The target was small ribosomal subunit protein bS6 from a Deltaproteobacteria bacterium.

Target sequence: MQQYETLFVLHPEVPEAHVREIIERAKKLLEGMGAQVGQVHEWGLRDLAYPIQKLRRGNYVVIEYAATGEAVRELERTLRIADEVLRYISVRAAEVTRKVRPSRRKPVRPAAVADAPATVE

Starting binder: SPARRFVRRLARPLREAGIEVTPDAQAEMRQAYDMADGNERHIRIAVRMALSSHGIHVPQDLYDRLFDEAVEEFQ

Computed backbone of the complex, before any changes:
Amino acid sequence: MQQYETLFVLHPEVPEAHVREIIERAKKLLEGMGAQVGQVHEWGLRDLAYPIQKLRRGNYVVIEYAATGEAVRELERTLRIADEVLRYISVRAAEVTRKVRPSRRKPVRPAAVADAPATVE
Amino acid sequence: SPARRFVRRLARPLREAGIEVTPDAQAEMRQAYDMADGNERHIRIAVRMALSSHGIHVPQDLYDRLFDEAVEEFQ
Repeated sequence: MQQYETLFVLHPEVPEAHVREIIERAKKLLEGMGAQVGQVHEWGLRDLAYPIQKLRRGNYVVIEYAATGEAVRELERTLRIADEVLRYISVRAAEVTRKVRPSRRKPVRPAAVADAPATVE
Repeated sequence: SPARRFVRRLARPLREAGIEVTPDAQAEMRQAYDMADGNERHIRIAVRMALSSHGIHVPQDLYDRLFDEAVEEFQ
């Protein structure tokens, strides 16, 4: 069991009642897989710097939960195929929330160095 | 602006690690920063989504370390 956060972006035309239904389905999916759902943050409708599918707005939701990796993958699978969901990402959280101690640690250079130019347009 | 400075402070060490952050990705990261209302946890996941949306995949341990350093220097 690990602490996770999943952020997903909903189509701006999805009504608020439907947004709540989507959230409830996500919670039930997670709970059915033994997860413990924590806080849900509805950031609301926001302008997008980069359009998604030519849409310039999206409705942002964050779900905090404790789950297995399998439950996270299943949630993401359902988000990937849902027409209402424009984007999503999940991250492992909580254990990295110990930031109360100031840290002046020098950056450690990663061992991996890409020689190939990253010419992305 | 705080968003521009934060994004620069995050993008530079990523570039030094061989991870290029394009100007378009930086623009989305700045918007993600502003959108999260100063909530550090929300900034962290929103900026990471911005990177991922542009095909920029950073291992989580590296991202978290560089994020913490970019945030800490303004505290």

All structures and binding effects here were computed, and none should be taken as an experimental result.

## Mutant 1

Arg48Tyr, in the binder's third helix, was predicted to stabilize the complex. Arginine had rested against target Ile89, whereas tyrosine covered both Ile89 and Val91 in a shifted pose. An aromatic ring probably suited this nonpolar strand surface better than a charged side chain. This mutant became the baseline.

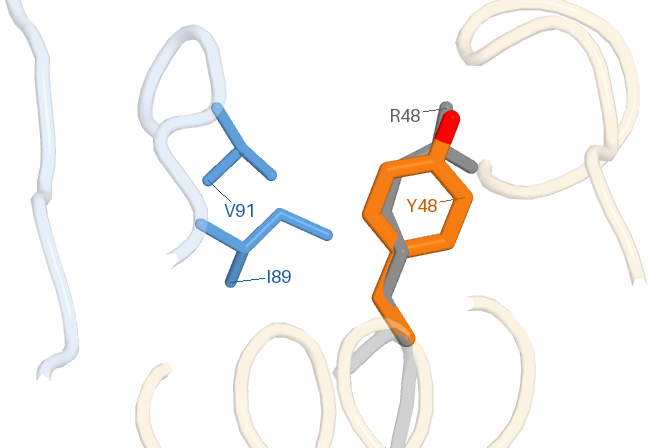
Arg48Tyr beside target Ile89 and Val91, with the old binder overlaid on the new pose (old side chain gray, new orange, target residues blue). Throughout, dashed lines are the polar contacts of just the one model drawn; the text counts only contacts that most of the models share.

## Mutant 2

Ala3Gly + Arg41Lys + Ser53Lys ranked far worse than the baseline. Binder Arg41 had formed salt bridges with target Glu5 and Glu64, but lysine kept only the first. Lys53 traded serine's hydrogen bond to target Arg87 for one to the Tyr50 backbone, and brought a positive charge close to that arginine. Either change could have hurt; position 3 had no lasting contact.

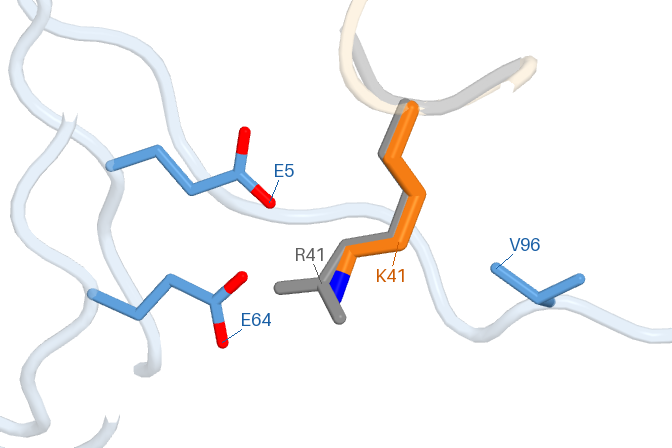
Arg41Lys near target Glu5 and Glu64, with the old binder overlaid on the new pose.

## Mutant 3

Predicted binding was reduced by Pro2Ala + Arg30Glu + Gln31Glu. In the binder's second helix, Gln31 had touched target Leu48 and Ala49 and hydrogen-bonded to the Ala49 backbone. Glutamate, which lacks the amide donor, kept only the packing against Ala49. The other two positions made no persistent contact, though their share of the loss was unknown.

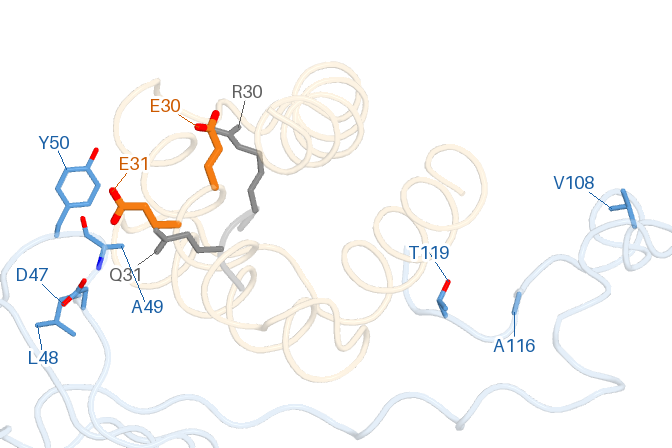
Gln31Glu and Arg30Glu with target Asp47, Leu48, Ala49 and Tyr50.

## Mutant 4

Met35Lys + Arg41Met ranked far worse, and no reliable binding arrangement emerged. Binder Met35 had lain against target Trp43, Arg46 and Tyr60, where lysine might be repelled by the arginine. Methionine at 41 could not supply the salt bridges to target Glu5 and Glu64.

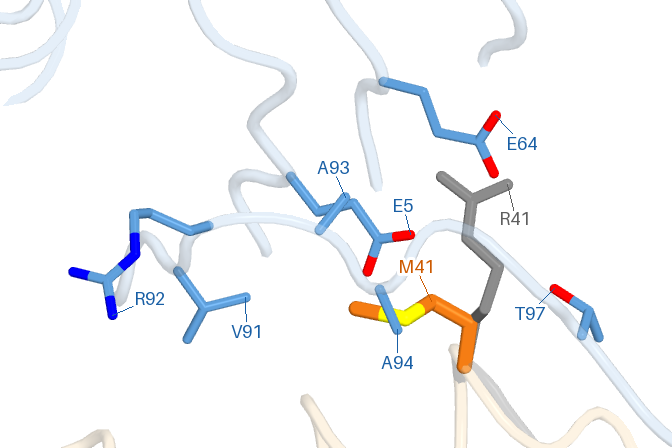
Arg41Met overlaid on the earlier pose, near target Glu5 and Glu64.

## Mutant 5

Met49Phe + Ser53His was predicted to bind more tightly. Binder Phe49 kept methionine's contacts with target Leu7, Val9, Arg87, Tyr88 and Ile89, and added Ile52. His53 gave up serine's hydrogen bond to Arg87 but packed against target Tyr50, Ile52 and Arg87 and bonded to the Pro51 backbone. Binder Ser52 took over hydrogen bonding to Arg87. The two rings seemed to fill the space between the target's strands and loop more completely, and both entered the baseline.

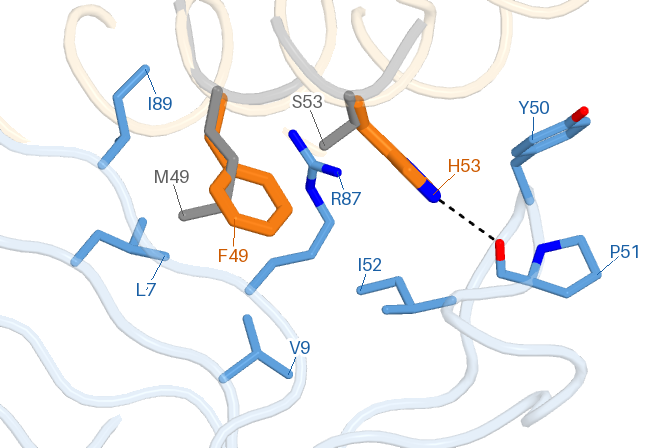
Met49Phe and Ser53His among target Leu7, Val9, Tyr50, Pro51, Ile52, Arg87 and Ile89.

## Mutant 6

Ala27Val + His42Tyr was predicted to destabilize the complex. Binder position 27 only grazed target Ala49 with either side chain. Tyr42 retained histidine's packing against target His41 and Trp43 and even added a hydrogen bond to His41, so the contacts did not explain the loss.

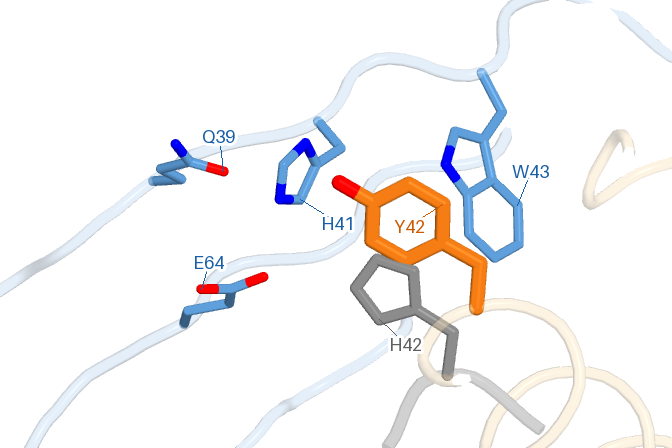
His42Tyr beside target Gln39, His41, Trp43 and Glu64.

## Mutant 7

Tyr33Arg + Phe49Leu + Glu73Asn was predicted to bind more weakly. Binder Leu49 no longer reached target Val9 or Ile52, suggesting that it underfilled the site. As the pose moved, binder Met35 also lost target Trp43, although His53 gained a hydrogen bond to target Arg87. Position 33 remained out of contact, and Asn73 merely brushed target Val113.

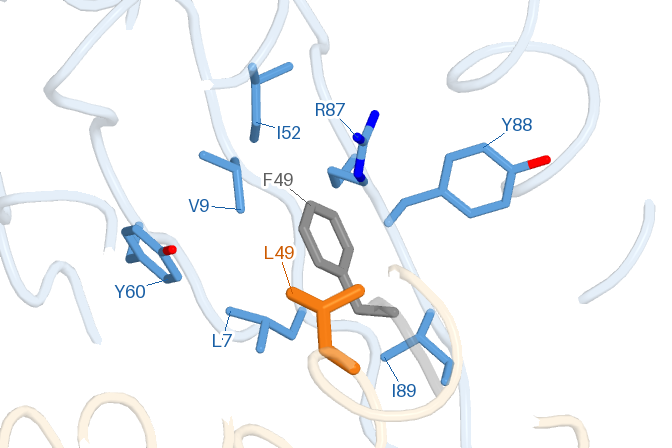
Phe49Leu among target Leu7, Val9, Ile52, Arg87, Tyr88 and Ile89.

## Mutant 8

With Tyr33Asp + Met35Asp + Tyr48Leu + Gln75Ser, predicted binding was greatly reduced. Binder Asp35 formed a salt bridge with target Arg46 but lost methionine's contacts with Trp43 and Tyr60. Leu48 held target Ile89 and lost Val91. The new charge pair apparently could not offset the lost nonpolar packing. Neither 33 nor 75 engaged the target.

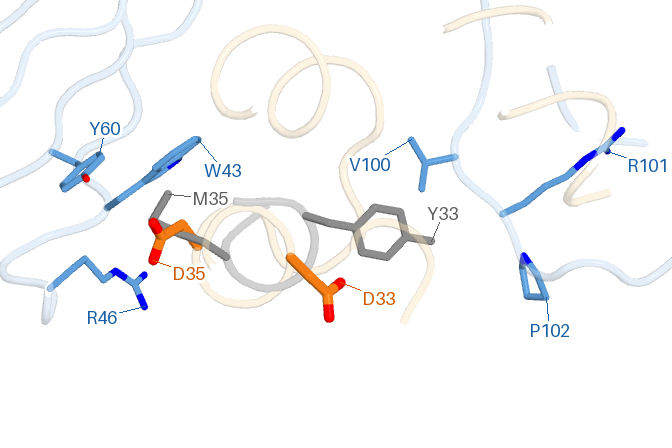
Met35Asp and Tyr33Asp with target Trp43, Arg46, Tyr60 and Val100 to Pro102.

## Mutant 9

Asp34Gln + His42Phe ranked worse. Binder Phe42 met target His41 and Trp43 just as histidine had, and position 34 stayed off the interface, leaving no clear cause. Both larger rings tried at 42 had now ranked lower, hinting that histidine's size or polarity mattered, though neither was tested alone.

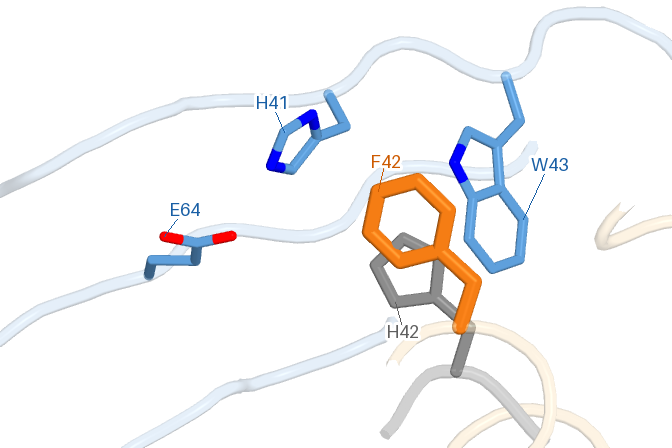
His42Phe beside target His41, Trp43 and Glu64.

## Mutant 10

Predicted binding was essentially unchanged by Tyr33Phe + Phe74Tyr. These binder positions, in the second and fourth helices, had no stable target contact before or after, and both remained aromatic. The baseline was kept.

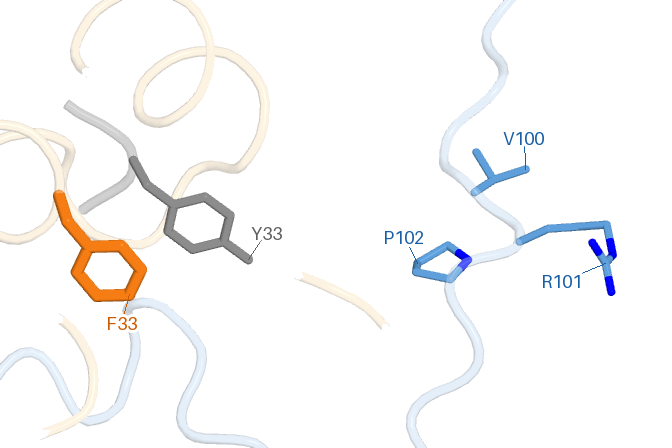
Tyr33Phe with target Val100, Arg101 and Pro102.

## Mutant 11

Gln31Ser + Glu40Val + Ile45Arg + His53Asn ranked far worse and yielded no trustworthy pose. Binder Ile45 had sat against target Glu5, Leu7 and Val91, a largely nonpolar spot where a long, charged arginine probably fit poorly. Asn53 removed the ring that had met target Tyr50, Ile52 and Arg87. Also replaced were Gln31, which had bonded to the target loop's backbone, and Glu40, which had touched target Val100. Their effects could not be separated.

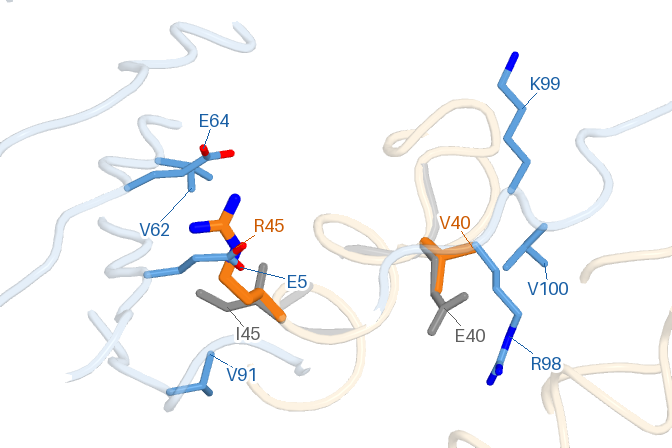
Ile45Arg and Glu40Val overlaid on the earlier pose, with target Glu5, Glu64, Val91 and Val100.

## Mutant 12

Arg9Leu + Glu40Val + Glu72Arg improved predicted binding and became the baseline. Binder Val40 lay against target Val100, as glutamate had, perhaps making a better nonpolar match. Positions 9 and 72 had no regular target contact, so the contacts accounted for little of the gain.

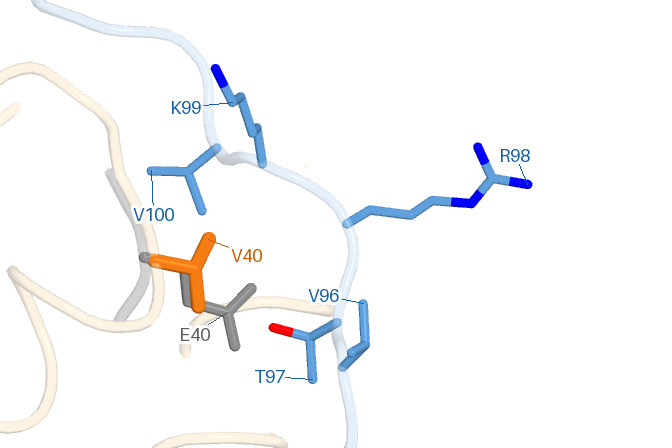
Glu40Val beside target Val96 to Val100.

## Mutant 13

Tyr33Asp + Asp37His + Gln60Lys + Asp68Glu was predicted to destabilize the complex severely. In the binder's fourth helix, Gln60 had packed against target Val91 and Arg92 and hydrogen-bonded to the Arg92 backbone. Lysine replaced all this with a bond to the Ser90 backbone, and in the altered pose binder Gln31 lost its hydrogen bonds to the target loop. His37 lost a marginal contact with target Pro102. Positions 33 and 68 stayed off the interface, but Asp33 might have disturbed the binder's fold.

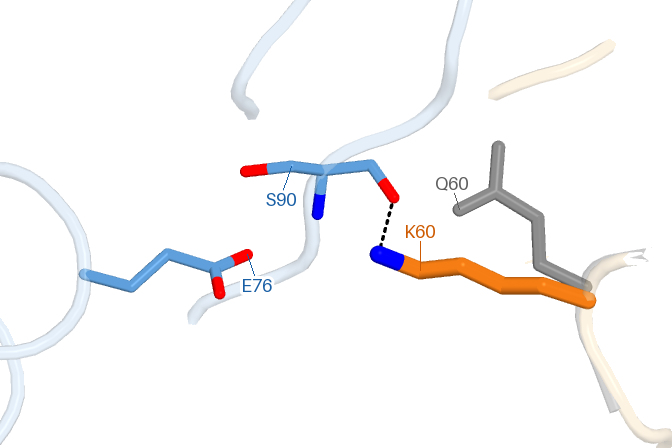
Gln60Lys near target Glu76 and Ser90, with the old binder overlaid on the new pose.

## Mutant 14

Ala27Val + Gln31Ser + Pro59Asp + Asp68Pro ranked better and replaced the baseline. Binder Val27 now packed against target Tyr50, where alanine had only grazed Ala49. Ser31 surrendered glutamine's hydrogen bonds to the backbone of target Asp47 and Ala49, showing that they were dispensable here. The pose moved, and binder Arg44 gained a salt bridge with target Glu5. Positions 59 and 68 made no lasting contact. Val27 and Ser31 had each appeared in a lower-ranked mutant, so their value may have depended on the accompanying mutations.

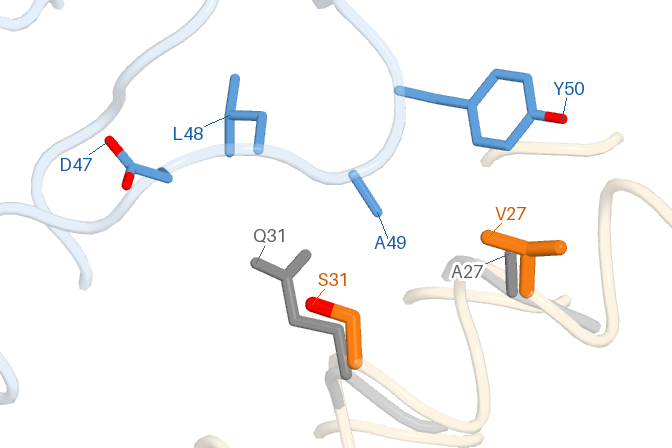
Gln31Ser and Ala27Val beside target Asp47, Leu48, Ala49 and Tyr50.

## Mutant 15

Predicted binding fell sharply with Ser31Val + Tyr48Trp + Gln60Val + Asp64Tyr, which had no dependable pose. Tryptophan may have been too bulky for binder Tyr48's place on target Ile89 and Val91, and valine lacked Gln60's hydrogen-bonding side chain for target Arg92. Binder Ser31 and Asp64 had made only glancing contacts.

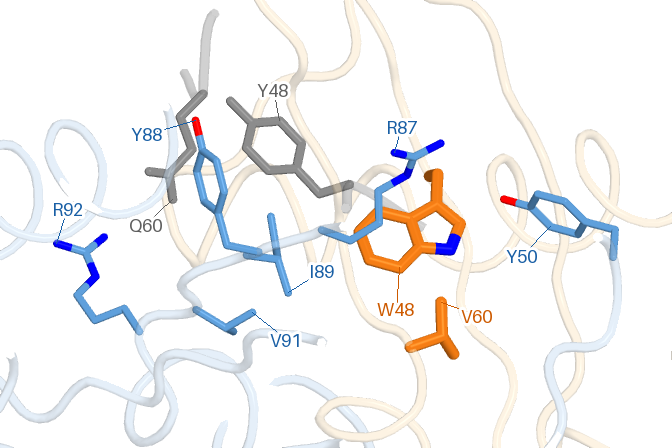
Tyr48Trp and Gln60Val with target Ile89, Val91 and Arg92.

## Mutant 16

Val40Leu + Arg44Met + Ile45Val + Asp61Glu was predicted to bind much more weakly. Binder Met44 lost arginine's salt bridge to target Glu5, its bond to the Arg92 backbone and its packing against Ala93 and Ala94. Glu61 lost aspartate's salt bridge to target Arg92, while Val45 kept target Leu7 and Val91 but not Glu5. Position 40 was out of contact before and after. Losing this polar network was a likely cause.

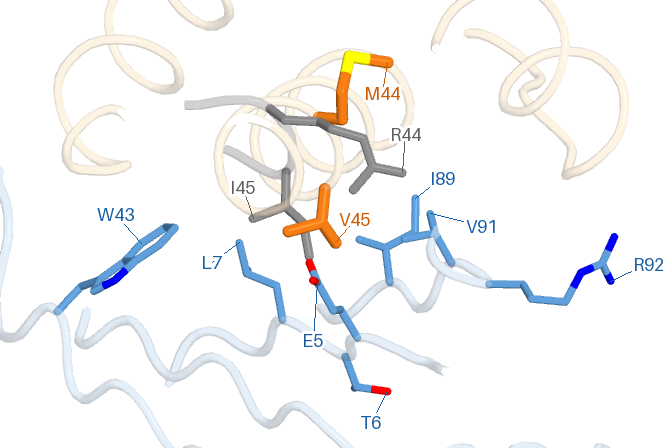
Ile45Val and Arg44Met with target Glu5, Leu7, Val91 and Arg92.

## Final design

Mutant 14 was the best overall, carrying forward the mutations of mutants 1, 5 and 12. It ranked far better than the starting binder, with a confidently predicted interface.

Final binder: SPARRFVRLLARPLREAGIEVTPDAQVEMRSAYDMADGNVRHIRIAVYFALSHHGIHVDQDLYDRLFPEAVREFQ

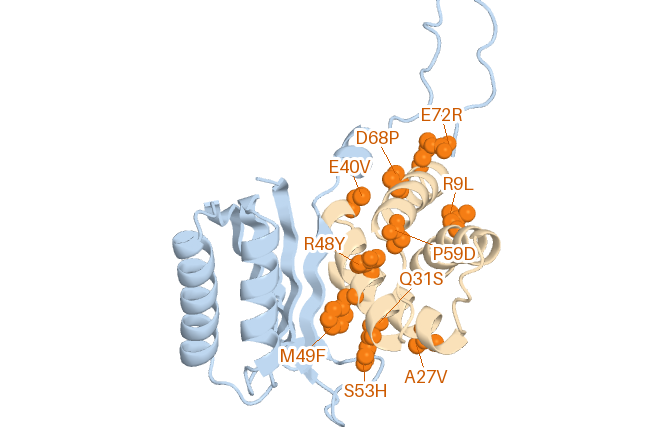
The final complex, with the target pale blue, the binder pale orange and side chains that differ from the start as orange spheres.

The predictions favored a binder whose third helix laid nonpolar side chains across the target's strands: Ile45 on Leu7 and Val91, Tyr48 on Ile89 and Val91, and Phe49 reaching from Leu7 and Val9 to Ile52. Only Tyr48 was tested alone, so the other preferences were inferred from combined mutations. The target loop around Tyr50 suited binder His53 and Val27, while target Trp43 suited binder Met35 and the compact ring of His42.

Around this core, the predictions favored matched polar groups: binder Arg41 and Arg44 facing target Glu64 and Glu5, Ser52 bonding to target Arg87, and Gln60 and Asp61 holding target Arg92. They argued against charge at binder positions 35 and 45, lysine near target Arg87, leucine at 48 or 49, larger rings at 42 or 48, and replacing Arg41, Arg44 or Gln60.